# Fitting a helical minibinder to a GAF domain

An arginine reaches out from a loop of our target, a GAF domain-containing protein from Streptomyces. It offers a binder both a charged tip for salt bridges and hydrogen bonds, and a hydrocarbon stem to pack against.

The target sequence: MPNSSSGARRVTWSSKADPDGRVRERWRRADCRTDWAHCGREWDAVAVELQRGLDALDALGLGLRQGYPVLADYLSNRLYVMVDPGTGHVCRDVPGVRVLSTGSQVLVPVSGAGTIAAHWVSPPRAARLVDSGKLAGALLRLVDVGAVAS

The starting binder, 92 residues long: SEGMTEEEREAELREMERTLRGADTVRRIMKRKLRASLEERARKGPGEGAAEEERSDKEFKAYIDELEEQHREFKEEYDAFKAEHERLVAAQ

That arginine is R65. Two binder helices cover the site, which also includes a largely hydrophobic patch around the target's Y74. Each mutant below makes one substitution in the template, meaning the best design so far, and is compared with it. All structures and outcomes are computed, with each modelled interface assessed by software rather than measured.

## The tyrosine patch and the arginine loop

What does V26W do to helix 1, where the valine rests against the target's L50, Y74 and V121? Predicted binding is sharply reduced. The mutant has no reliable bound arrangement, probably because tryptophan is too large for the space valine fills.

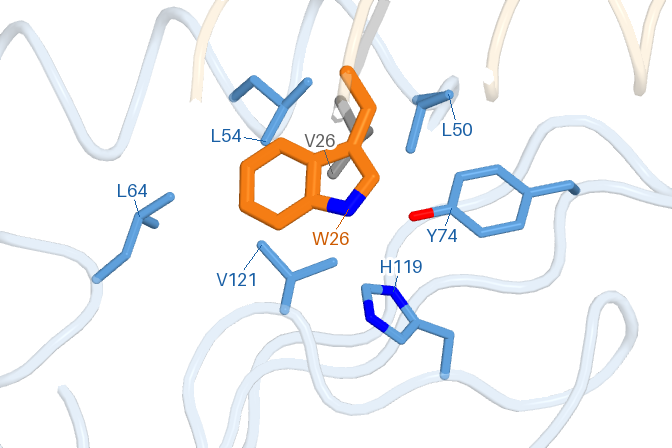
V26W is laid onto the template's pose, with the old side chain gray, the new one orange and target residues, including L50, Y74 and V121, blue. These views use one predicted model apiece and draw its polar contacts as dashes; the text counts only contacts that most of the models share.

On helix 2, S56 hydrogen-bonds to the target's R65 and R125. How does S56I fare? It ranks far higher and becomes the template. Isoleucine packs against both arginines, and R65 gains a salt bridge with binder E53 and packing from binder S37, although binder E59 loses its bridge to R125. A nonpolar neighbor may suit the arginine stems while leaving their tips free for other partners.

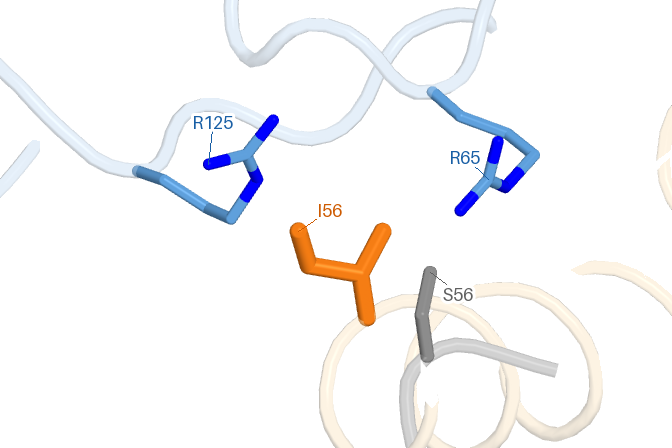
S56I is shown with target R65 and R125.

The binder's F74 leans on the target's L75, so what follows from F74W? Predicted affinity is much lower. Tryptophan reaches target Y74, T115 and I116, but the binder shifts, and helix 1 loses contacts with target N77, L50 and H119. The larger ring seems to win local packing at the expense of the overall fit.

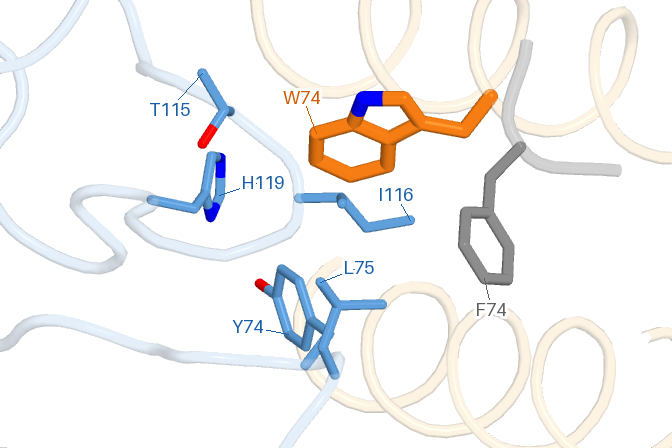
F74W appears among target residues including Y74, L75, T115 and I116.

What about F60L, at a binder ring that lies against the target's L64, R65 and P123? This mutant ranks far lower. It cannot be placed on the target with confidence, so there are no contacts to explain the drop, though leucine's branched shape may fit poorly.

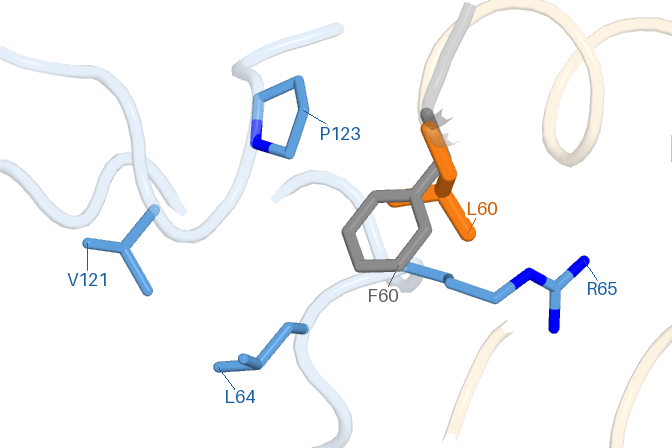
F60L is overlaid on the template's pose beside target L64, R65, V121 and P123.

Binder T19 hydrogen-bonds to the backbone of target Y74 and nestles among Y74, L75 and I116. What happens with T19W? The result is expected to be a much weaker binder, and no dependable pose emerges. Tryptophan removes the hydroxyl and adds bulk, and either change could be responsible.

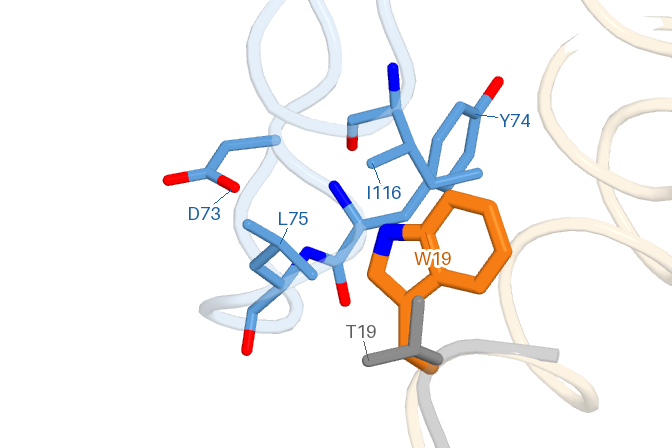
T19W is set on the template's pose near target D73, Y74, L75 and I116.

How does V26I do, adding one carbon to a valine that now touches target L50, L54, Y74 and V121? Predicted binding falls steeply, and the binder's placement is again uncertain. Together with V26W, this suggests very little spare room.

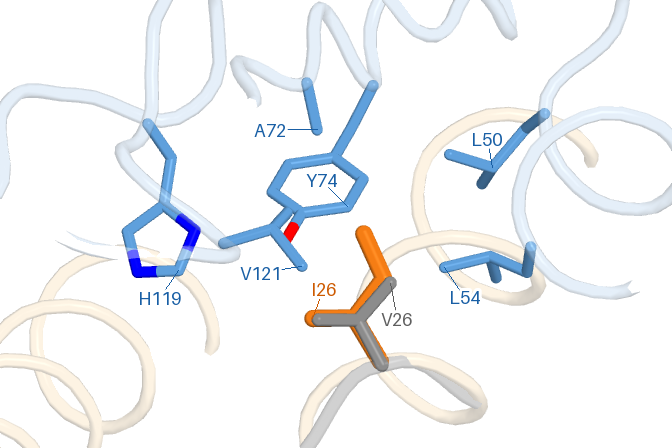
V26I is laid onto the template's pose among target residues including L50, L54, Y74 and V121.

## Along the loop backbone and its neighbors

Binder K33 forms a salt bridge with the target's D58 in this template. What does reversing its charge with K33E do? Predicted binding is improved, and the template now carries S56I/K33E. Glutamate lies against target G63 and L64 and hydrogen-bonds to the backbone of L64 and R65. Binder I29 also picks up L64, while binder M30 leaves target H119. Carboxylates readily accept bonds from backbone NH groups, and that grip may be worth more than the old bridge.

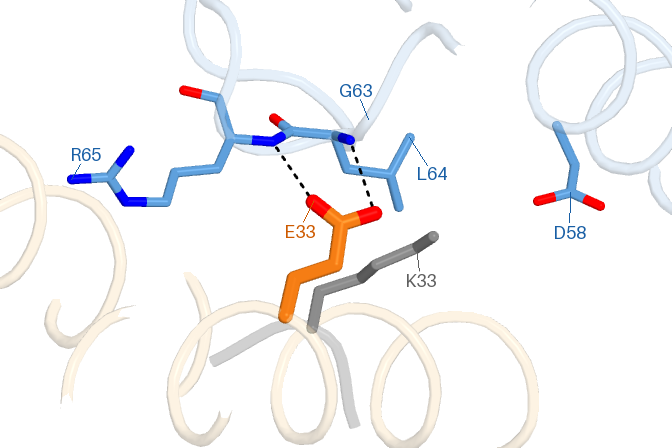
K33E is shown with target D58, G63, L64 and R65.

What comes of A23V, where the alanine touches the target's Y74? The ranking is about the same, so the template keeps alanine. Valine adds target I116, but binder T19 loses its packing on I116 and L75, which looks like an even trade.

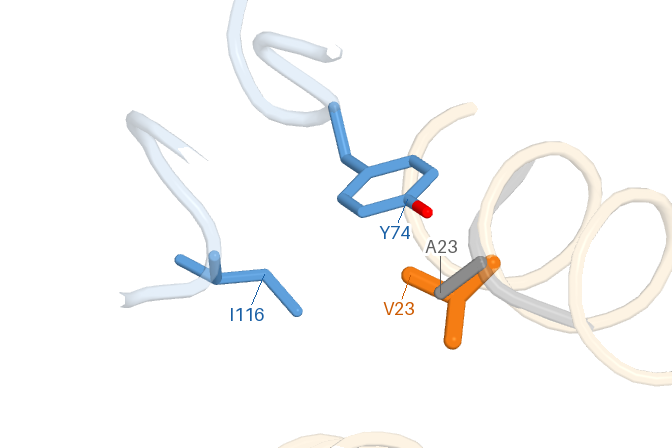
A23V appears beside target Y74 and I116.

Binder E33 holds the target loop from G63 to R65. How does the shorter acid of E33D compare? Predicted affinity is essentially unchanged, and glutamate stays. Aspartate keeps only the bond to the L64 backbone, while binder M30 gains contact with L64. That remaining bond may be the useful feature the two acids share.

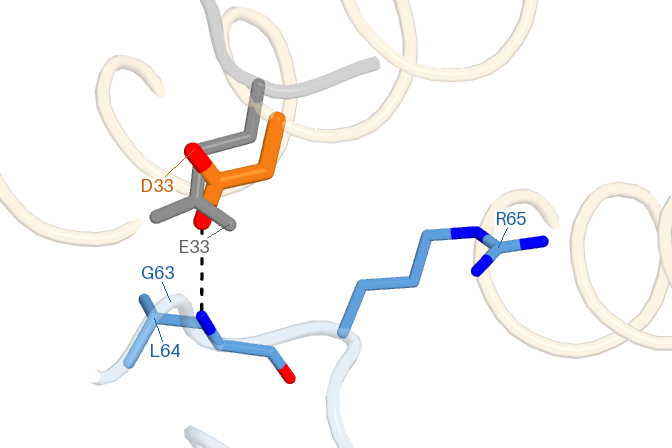
E33D is shown against target G63, L64 and R65.

What if F60Q puts an amide where the ring meets target L64, R65 and P123? It ranks level with the template and is not kept. Glutamine both packs against R65 and hydrogen-bonds to it, and binder E59 regains its bridge to target R125. These polar gains plausibly offset the lost packing.

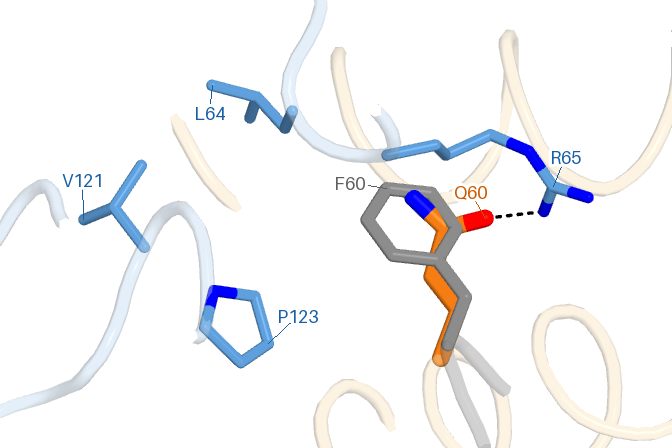
F60Q appears with target L64, R65, V121 and P123.

Binder I29 rests on the target's L64, so how does the charged substitution I29D play out? Predicted binding holds steady, and the template stands. Aspartate only grazes target L54 and L64, implying that the isoleucine contact contributes little.

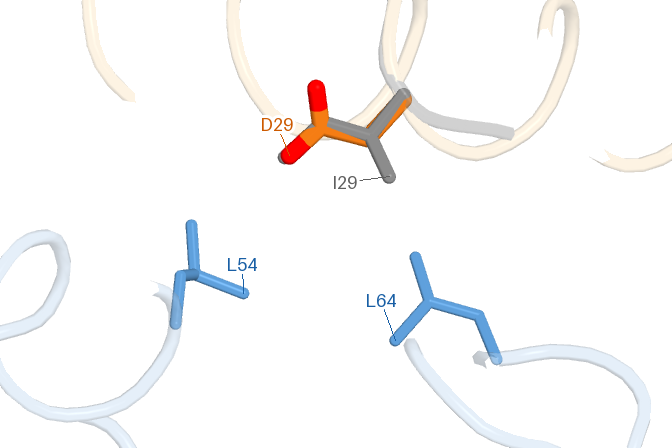
I29D is shown near target L54 and L64.

## Helix 2 and the hydrophobic patch

Does E52D matter, given that binder E52 has no consistent partner on the target? The ranking hardly moves, and the substitution is left behind. Aspartate finds no partner either. A salt bridge appears elsewhere, between binder E73 and target R26, without evident benefit.

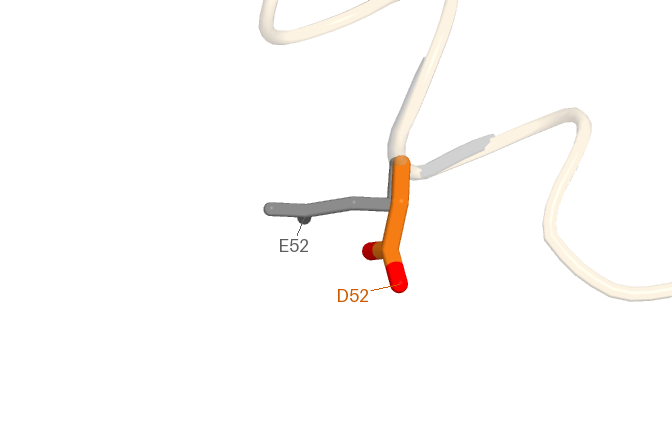
E52D is shown with the old binder laid onto the new pose and no target residue close enough to draw.

Back on helix 1, what does V26Y do where valine meets target L54, Y74 and V121? Predicted affinity is far lower, with no convincing bound pose. Tryptophan, isoleucine and tyrosine all exceed valine in size, so crowding is the simplest explanation.

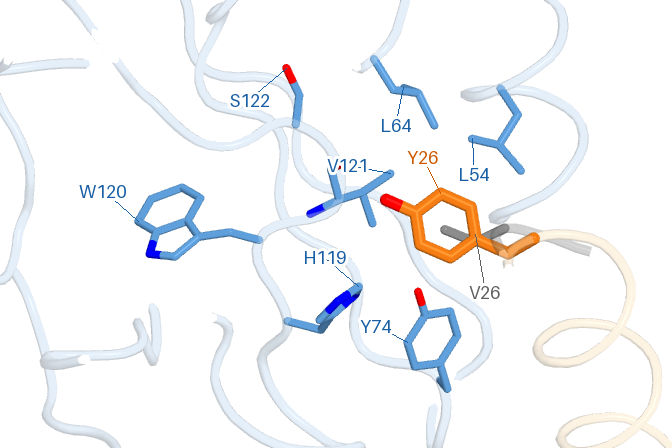
V26Y is overlaid on the template's pose among target residues including L54, Y74, H119 and V121.

Binder L67 sits against the target's Y74 and H119. Where does L67Y rank? Lower than the template. Tyrosine keeps both contacts and adds a hydrogen bond to Y74, while binder Y63 loses touch with target G112. The bigger ring may disturb nearby packing by more than the bond repays.

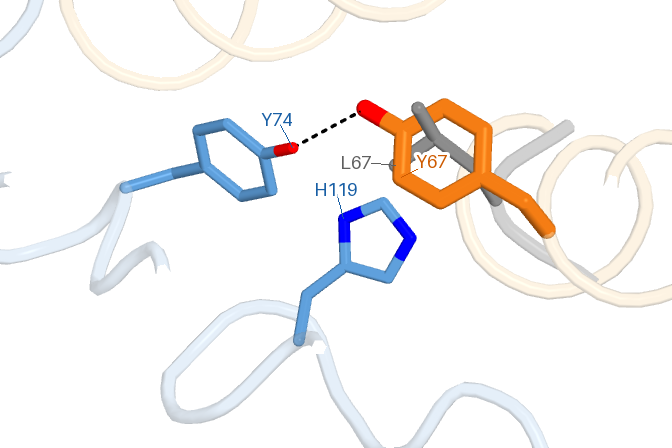
L67Y appears with target Y74 and H119.

How does F60M fare, placing a flexible chain where the ring covers target L64, R65 and P123? Predicted binding is about the same, so phenylalanine remains. Methionine retains L64 and R65 but misses P123. Like glutamine, it may adapt in a way leucine cannot, although leucine was tried on an earlier template.

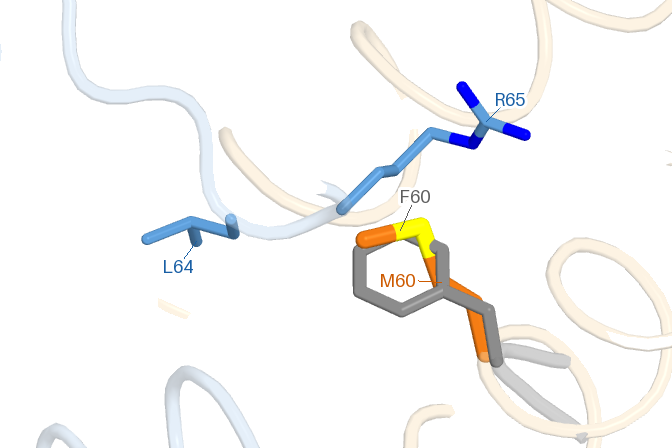
F60M is shown near target L64 and R65, with the old binder laid onto the new pose.

## Helix 2 beside the target's arginines

Binder D57 forms a salt bridge with the target's R65. What is the effect of D57P? The mutant is expected to bind far more weakly. Proline makes no lasting target contact, and R65 also loses its bridge to binder E53 and its packing with binder S37. The missing charge and proline's tendency to distort helices could both contribute.

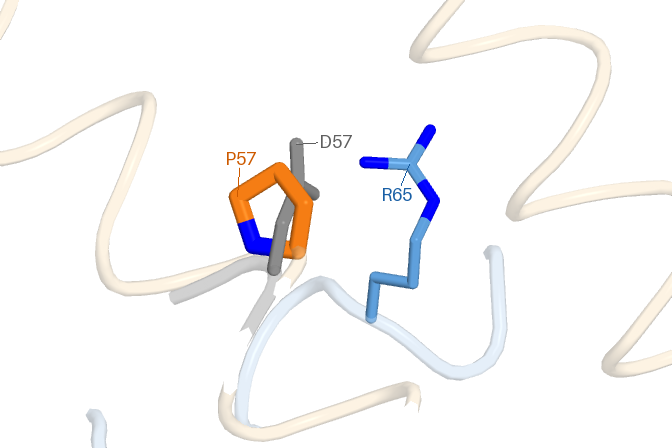
D57P is shown beside target R65.

And R55E, a charge reversal at a binder position with no regular target contact? Predicted affinity is much as before, and the template keeps arginine. Glutamate does not engage the target either, which probably explains the indifference.

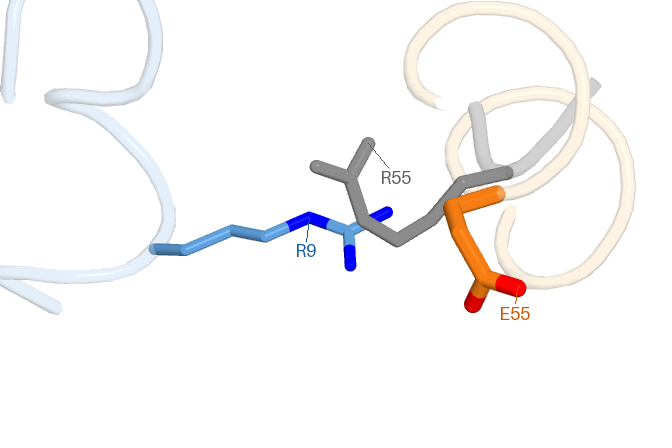
R55E appears with target R9.

What happens when E52Y gives the unengaged binder position 52 an aromatic side chain? It ranks alongside the template and is not adopted. Tyrosine hydrogen-bonds to target R125, but binder Y63 loses target G112, and binder E66 loses its bond to the backbone of target A113. The gain and losses may cancel.

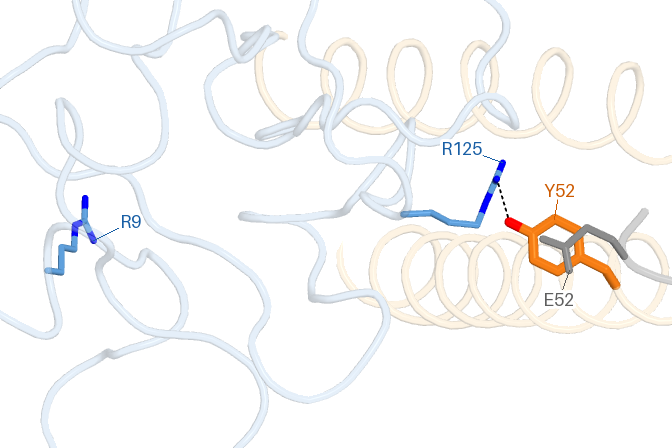
E52Y is shown with target R9 and R125.

## The whole interface

The best design carries S56I/K33E, ranks far higher than the start and has a confidently predicted interface.

Its sequence: SEGMTEEEREAELREMERTLRGADTVRRIMKRELRASLEERARKGPGEGAAEEERIDKEFKAYIDELEEQHREFKEEYDAFKAEHERLVAAQ

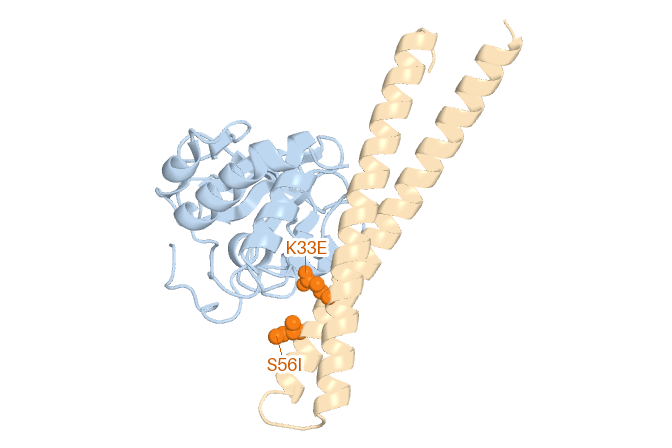
The final complex shows the target in pale blue and the binder in pale orange, with the S56I and K33E side chains as orange spheres.

Around the target's R65, the predictions favor a binder that engages tip, stem and backbone together. Binder E53 and D57 pair with the charge, nonpolar I56 packs against the side chain, and an acid at binder position 33, either glutamate or aspartate, bonds to the loop backbone. Binder position 60 accepts phenylalanine, methionine or glutamine.

Around the target's Y74, the predictions favor a close fit from the binder: threonine at 19, alanine or valine at 23, valine at 26, leucine at 67 and phenylalanine at 74. Binder positions 29, 52 and 55 are indifferent to the substitutions tried. The changes they disfavor are bigger side chains at 19, 67 and 74, leucine at 60, proline at 57 and even one extra carbon at 26.